User: The target is a helix-turn-helix transcriptional regulator from Psychrobacter, possibly just one domain of it.

Target sequence: MSNSSSIQSVHLKRIEHYVYLHLENPALTPAMVAAACHISVRYLHKLFAELPYSFSEWVKELRLKQANHILKTKSYVTIDEVAHRVGYGDQGYFSRIYKQHFGYTPRDTPSTSTSTSTSTSTR

Starting minibinder, 65 residues: QSPLARFLNYYVFFKFIDIKDKVRESGASKEEAKKYAKEFYKETGDEELYLILLEELLKIVKENQ

Here is the predicted structure of the unmutated complex.
Amino acid sequence: MSNSSSIQSVHLKRIEHYVYLHLENPALTPAMVAAACHISVRYLHKLFAELPYSFSEWVKELRLKQANHILKTKSYVTIDEVAHRVGYGDQGYFSRIYKQHFGYTPRDTPSTSTSTSTSTSTR
Amino acid sequence: QSPLARFLNYYVFFKFIDIKDKVRESGASKEEAKKYAKEFYKETGDEELYLILLEELLKIVKENQ
Repeated sequence: MSNSSSIQSVHLKRIEHYVYLHLENPALTPAMVAAACHISVRYLHKLFAELPYSFSEWVKELRLKQANHILKTKSYVTIDEVAHRVGYGDQGYFSRIYKQHFGYTPRDTPSTSTSTSTSTSTR
Repeated sequence: QSPLARFLNYYVFFKFIDIKDKVRESGASKEEAKKYAKEFYKETGDEELYLILLEELLKIVKENQ
């Protein structure tokens, strides 16, 4: 009865897989994803109309969450390296939207790379 | 879980990027990369994403040589 729902789910899964693989590409666009998934750009945006974010908002969310994850778990990377790794070519822009999203700058991100914080034995 | 739930749950996403980063940073062997991809499949059940991850990991291994 909901064949269109099942078809929509298949396309969303394909979009998800493609975006995961290509997230670091700053040229990632709805057109590129739609072409790779063999759908129109119009249909791609229609699929996202049922979601709480647009395609571009979702990609931004993934990139920022990946950057936050990297900064929390790795101490050796620079902010510029993180920005480029998650698909942003402009560190200044990246830092601004990162702070807007998380409430702290990339530099001020609380780190979890100090692996001994949970079992400092004093017994 | 449904595709919509996955868009709201980043568990699979974080496992995917953690494995890629581990292979890139550690200089993992071809066999280690295959092992990590298989473990990803066992945890997520997503065969298509497993094959995508495996192909990407093998590319990273080759680039690291």

How does this design sit?

Model: Binder helix 1 lays Y10, F13, F14, F16 and I17 across a target surface that includes Y20, L62, K65, Q66 and H69. Helix 3 rests against target H17, Y20 and L21, while the N-terminal loop reaches target L51, Y53 and W58. Every structure here, and every gain, loss or tie, is computed rather than measured.

User: What happens with the binder swaps F13I/E25L/E48F?

Model: F13 sits against target Y20, L23, L62 and Q66. E25 pairs with target R85 and touches K74 and Y76, while E48 grazes target H17. The variant ranks worse, with no reliable pose. Losing a broad ring or a salt bridge could each contribute.

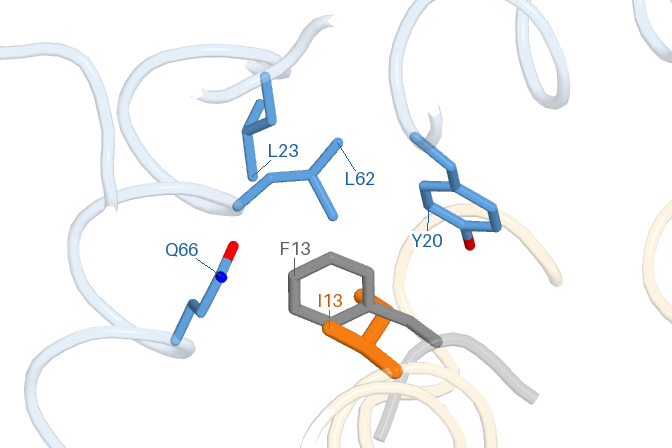
F13I is shown beside target Y20, L23, L62 and Q66, with the old side chain gray, the new one orange and target residues blue. The close-ups each come from a single predicted structure, whose polar contacts are dashed; only those that persist from model to model count as bonds in the text.

User: And L4Q/Y10F/E48R?

Model: Loop residue L4 touches target L51, Y10 lies against target E61, L62 and K65, and E48 skims target H17. This set is predicted to be damaging. Its placement is uncertain, so no single swap can be blamed.

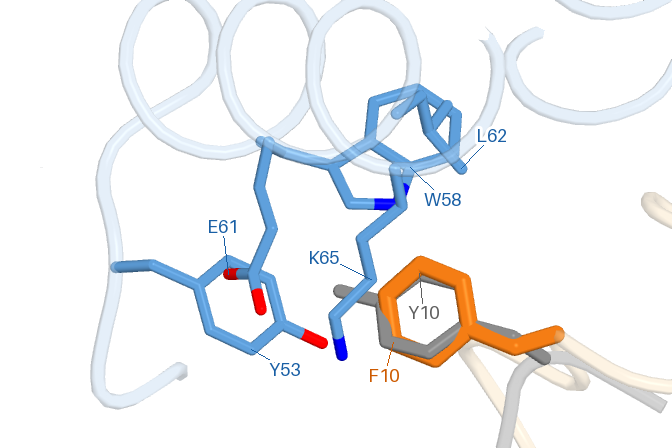
Y10F appears with target W58, E61, L62 and K65.

User: What about L4R/F16L/R24E?

Model: Besides L4 on target L51, this alters F16, which rests on target Y20, and R24, which sits near the like-charged target R85. It comes out behind in the prediction and has no dependable pose. Any relief of repulsion is apparently insufficient.

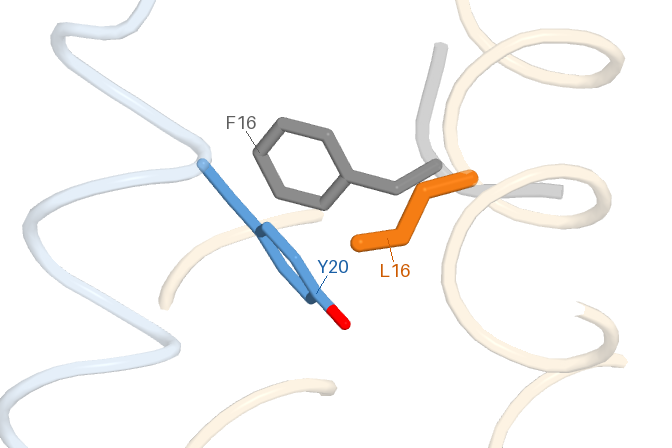
F16L is drawn next to target Y20.

User: How does E56D do alone?

Model: E56, in helix 3, leans on target L21 near the like-charged target E24. The swap ranks worse, leaving the pose unresolved. Aspartate keeps the charge but is one carbon shorter, so length may matter here.

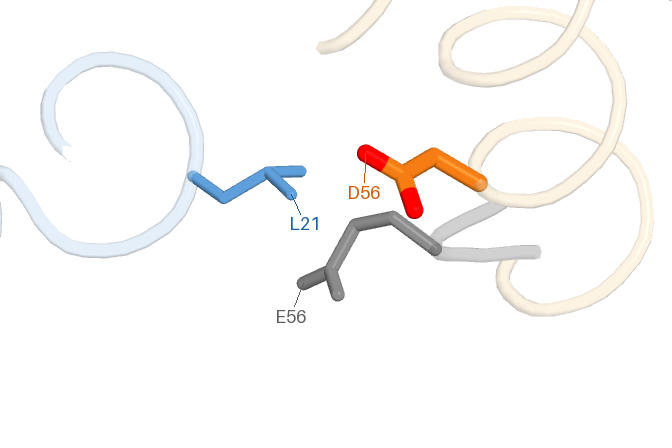
E56D is shown with target L21.

User: What does D46Y/I52N/E56S do?

Model: Loop residue D46 forms a salt bridge to target K13 and a hydrogen bond to H17. I52 covers target H17 and L21, and E56 also meets L21. The variant is predicted to bind worse. No convincing pose emerges, perhaps because a charge pair and nonpolar packing disappear together.

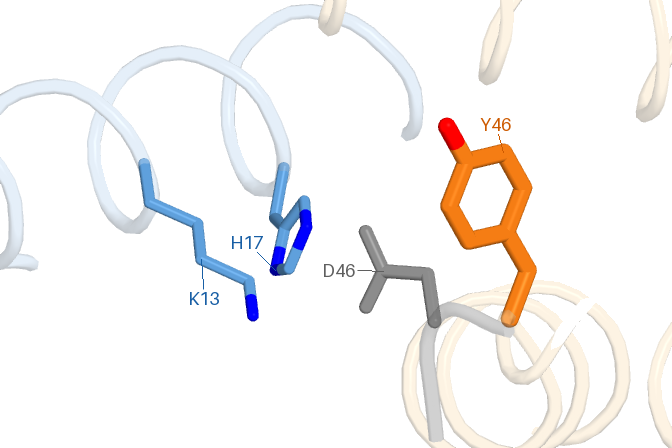
D46Y, laid onto the earlier design's pose, appears with target K13 and H17.

User: And Y10H/F14Q/L49E?

Model: Y10 and F14 flank target K65, with F14 also on H69, and L49 touches target H17 and Y20. The trio is predicted to be damaging, and its position is unclear. Making them all more polar at once may remove too much packing.

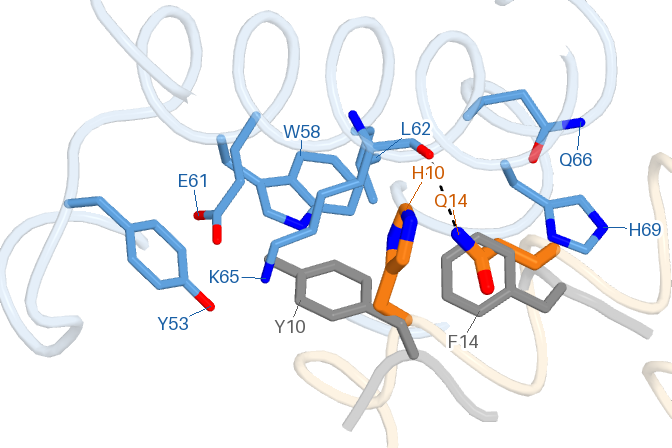
Y10H and F14Q are drawn with target E61, L62, K65, Q66 and H69.

User: What about Y10F/E48Q/L49I?

Model: Y10 contacts target E61, L62 and K65, while E48 and L49 sit by target H17. This round ranks worse, so the starting design remains the baseline. The swaps are chemically mild, and without a trustworthy pose the cause stays open.

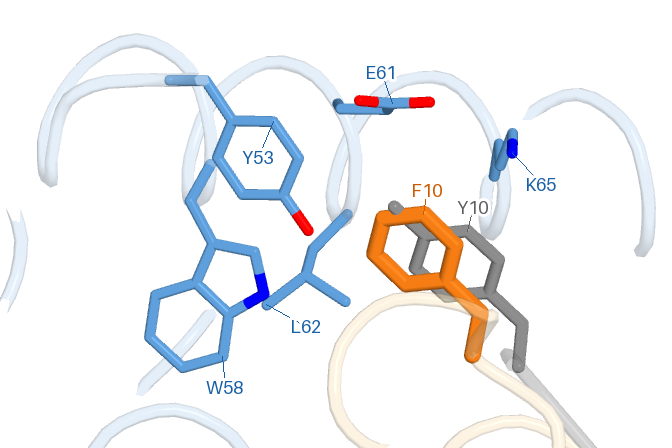
Y10F is shown near target E61, L62 and K65.

User: How does P3I/L8V/L49S fare?

Model: In the loop, P3 brushes target S9 and L8 rests on target Y53. In helix 3, L49 meets target H17 and Y20. The combination comes out ahead in the prediction and becomes the baseline.

I3 still brushes S9, V8 lies on target W58, and S49 touches H17 while hydrogen-bonding to it and to target K13. Binder I17 gains target Y20, though binder D46 loses its bond to H17. A small hydroxyl plausibly suits this polar spot, but the swaps share the credit.

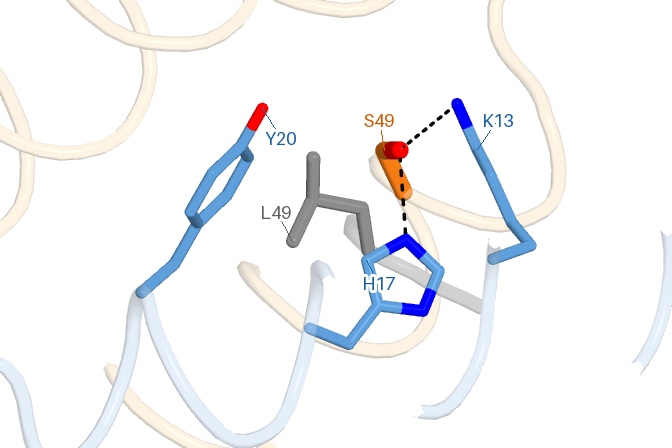
L49S appears with target K13, H17 and Y20.

User: From there, what does I17Y do?

Model: I17, in helix 1, nestles against target Y20 and Q66. The swap is predicted to bind worse, with no settled pose. Tyrosine may be too bulky for that space.

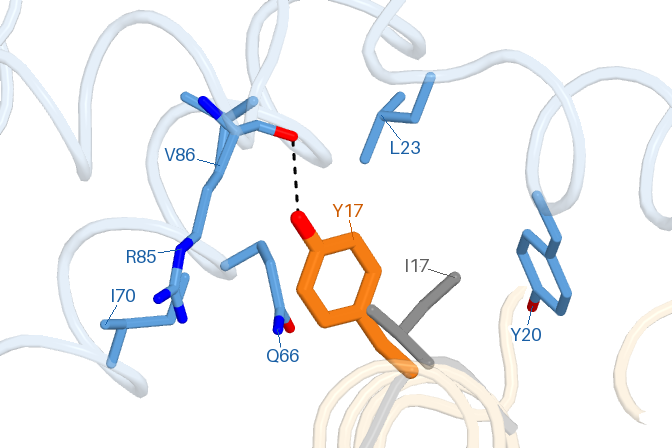
I17Y is drawn among target Y20, L23, Q66 and I70.

User: And L4M?

Model: L4 now touches target E50 and L51. The swap is predicted to be advantageous and joins the baseline. M4 makes no lasting contact with the target, so the contacts don't explain the gain.

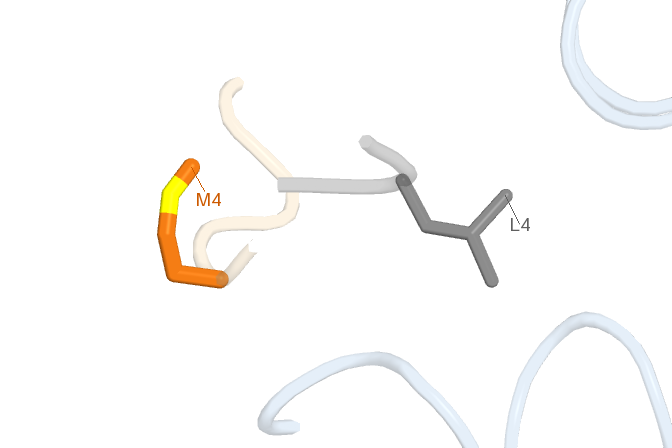
L4M is shown with the old binder laid onto the new pose and no target residue close enough to draw.

User: What happens with F7M?

Model: In this baseline, loop residue F7 has no consistent target partner. The swap is predicted to be tolerated, ranking about level, and is not kept. M7 reaches target F48, L51 and W58, while binder S49 loses its bond to target K13. Extra nonpolar contact need not improve a design.

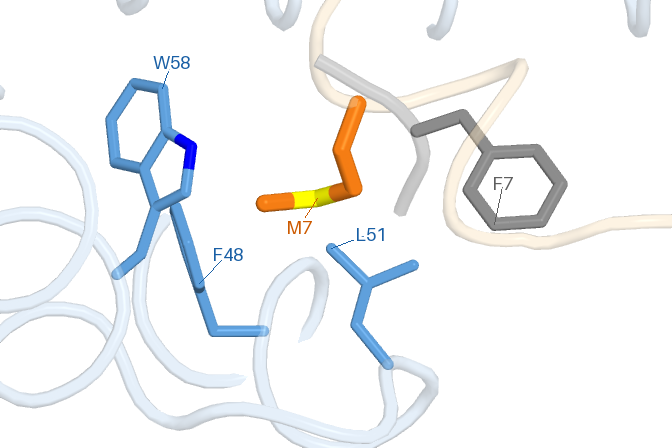
F7M appears with target F48, L51 and W58.

User: What about Y10F/K35A/E56D?

Model: Y10 now hydrogen-bonds to target E61 and lies along K65. K35, in helix 2, has no regular target contact, and E56 touches target L21. The set ranks far worse. F10 still packs but lacks the hydroxyl for E61, and D56 only grazes L21. Either change could matter.

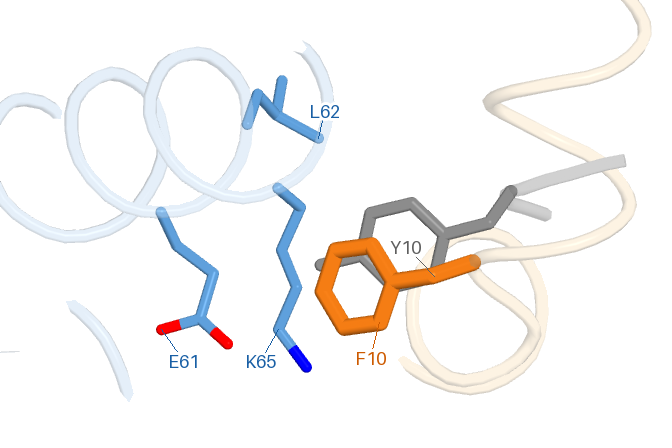
Y10F is drawn with target E61, L62 and K65.

User: And E56D by itself on this baseline?

Model: E56 starts against target L21. The swap comes out far behind in the prediction, so it could account for the previous round without Y10F. D56 still touches L21, and binder S49 loses its bond to target K13. That bond also vanishes with the tolerated F7M, so the contacts leave the size of the drop unexplained.

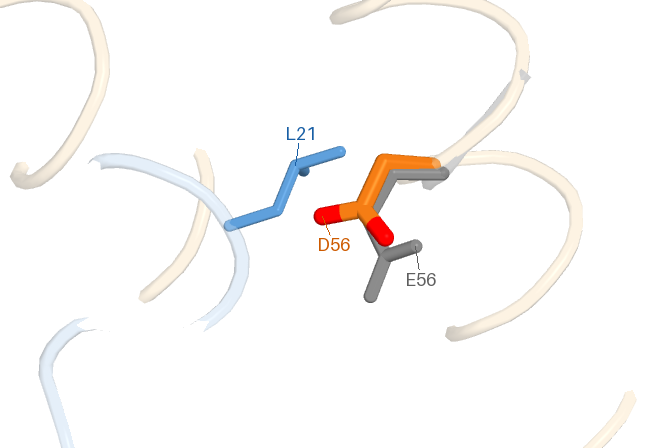
E56D is shown beside target L21.

User: How does V8N/F13I/E25D do?

Model: V8 lightly touches target W58 and L62, F13 spans target Y20, L23, L62 and Q66, and E25 pairs with target R85. The variant is predicted to bind much worse, and the pose shifts. N8 has no stable partner, I13 keeps only Y20 and L62, and D25 retains the salt bridge. Reduced nonpolar coverage is a likely contributor.

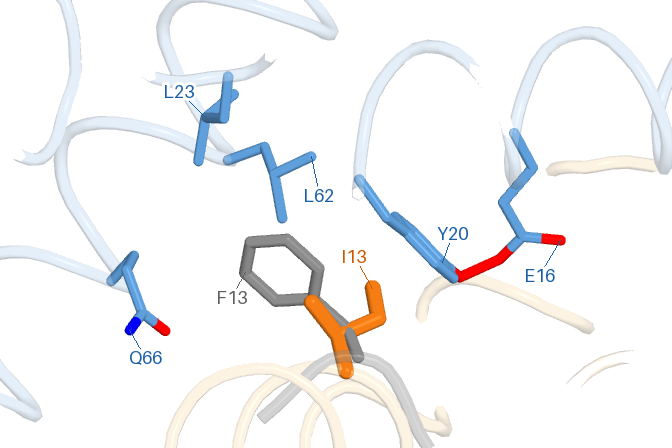
F13I appears with target Y20, L23, L62 and Q66.

User: What does V12F do?

Model: V12, in helix 1, makes no sustained target contact. The swap is predicted to be severely damaging. F12 finds no partner either, and binder S49 loses its bond to target K13 and its packing on H17. The ring might disturb the binder's own helix packing, though these contacts cannot establish that.

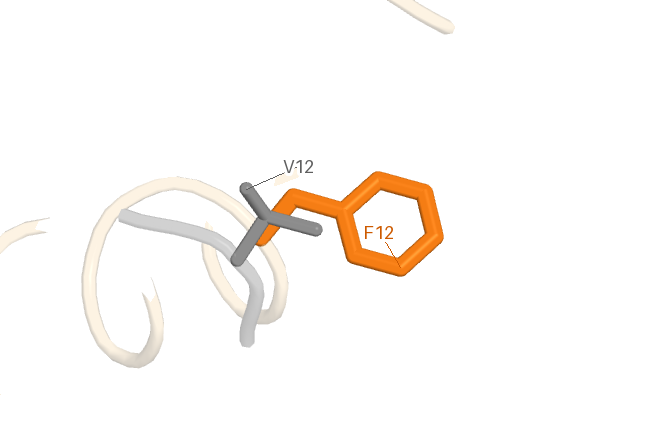
V12F is shown with no target residue near enough to draw.

User: And Q1N/F13L/D46E?

Model: Q1 has no regular partner, F13 bridges target Y20, L23, L62 and Q66, and D46 pairs with target K13. This ranks far worse. N1 stays free and E46 keeps the salt bridge, but L13 holds only target Y20, which binder I17 loses. As with isoleucine, an aliphatic side chain seems unable to cover what the ring does, although neither swap is tested alone.

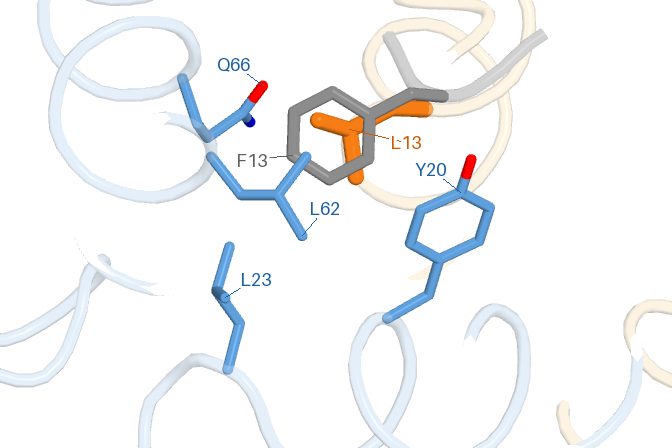
F13L is drawn with target Y20, L23, L62 and Q66.

User: What about R6L/K20I/E48R?

Model: Loop residue R6 has no persistent contact, binder K20 hydrogen-bonds to the backbone of target Y20, and E48 rests on target H17. The set falls far behind in the prediction. L6 gains target L12, I20 loses contact, and R48 merely skims target V10, K13 and H17. The missing backbone bond, or positive charge near K13, may be responsible.

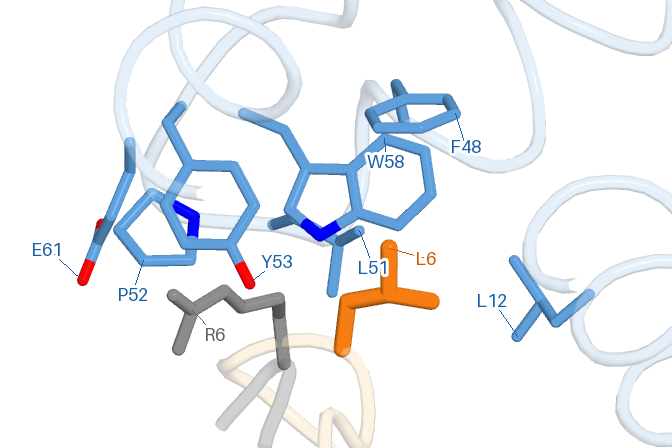
R6L appears with target L12, F48, L51 and W58.

User: How does F14A/I17A/E25M fare?

Model: F14 lies on target K65 and H69, I17 on target Y20 and Q66, and E25 pairs with target R85. The variant is predicted to bind far worse and has no credible pose. The alanines probably hollow out the interface, while methionine cannot make the salt bridge.

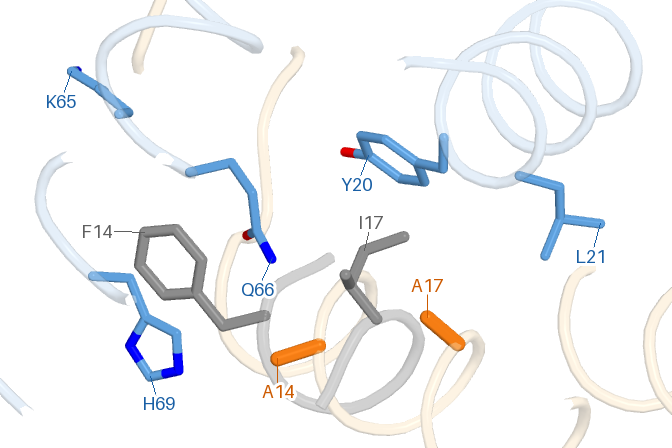
F14A and I17A are shown with target Y20, K65, Q66 and H69.

User: And F14H/I52V/V61A?

Model: F14 rests on target K65 and H69, and I52 on target H17 and L21. Binder V61, in helix 3, has no steady partner. This set ranks far better and becomes the baseline.

H14 keeps the packing and adds a hydrogen bond to target Q66, as does binder D18. V52 keeps its partners, and A61 remains free of the target. Binder D21 loses its salt bridge to target R85, and S49 loses its K13 bond and H17 packing. Histidine plausibly helps by combining a flat ring with polar atoms, but its effect is not isolated.

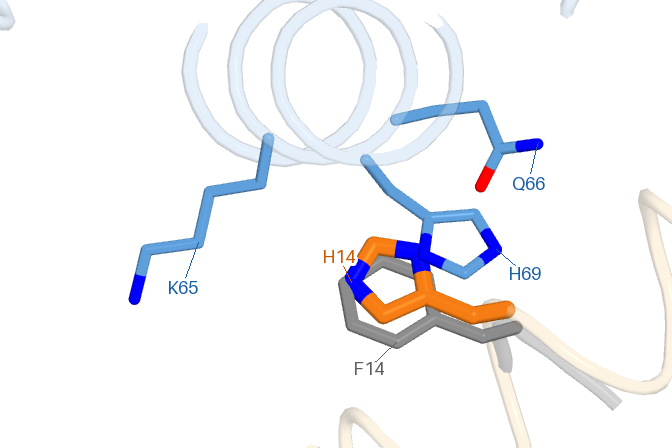
F14H is drawn with target K65, Q66 and H69.

User: Which design is best overall?

Model: That one, carrying P3I/L4M/L8V/F14H/L49S/I52V/V61A. It ranks far better than the start and has a confidently predicted interface.

Final sequence: QSIMARFVNYYVFHKFIDIKDKVRESGASKEEAKKYAKEFYKETGDEESYLVLLEELLKIAKENQ

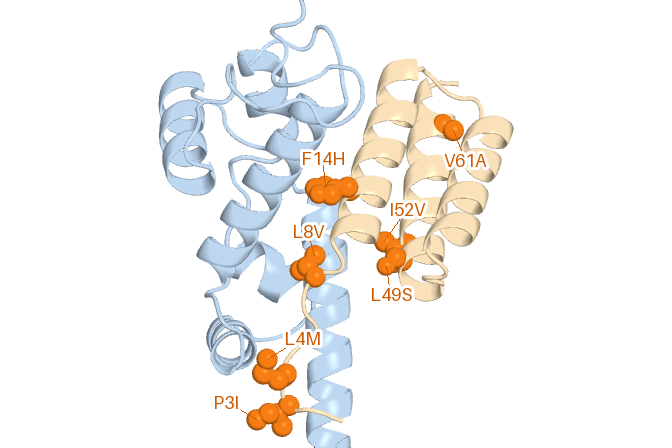
The whole final complex shows the target in pale blue, the binder in pale orange and side chains that differ from the start as orange spheres.

User: So what does this target want from a binder?

Model: The predictions favor a nonpolar center on helix 1, with aromatic F13 spanning target Y20, L23, L62 and Q66, F16 on target Y20 and L21, and medium-sized I17 alongside. Around it they favor side chains that both pack and hydrogen-bond: Y10 to target E61, and H14 to target Q66. Binder D18 adds bonds to target Q66 and H69.

At the edges, the best model pairs binder K20 with target E24, E25 with target R85, and D46 with target K13. Helix 3 offers small, polar S49 to target H17, compact V52 to H17 and L21, and full-length E56 to L21. The loop favors M4, for reasons the contacts don't reveal.

The clearest swaps to avoid are I17Y, V12F and E56D, each predicted to be damaging alone. Replacing the ring at binder position 13, or stripping positions 14 and 17 to alanine, also looks unfavorable, though that evidence comes only from combined swaps.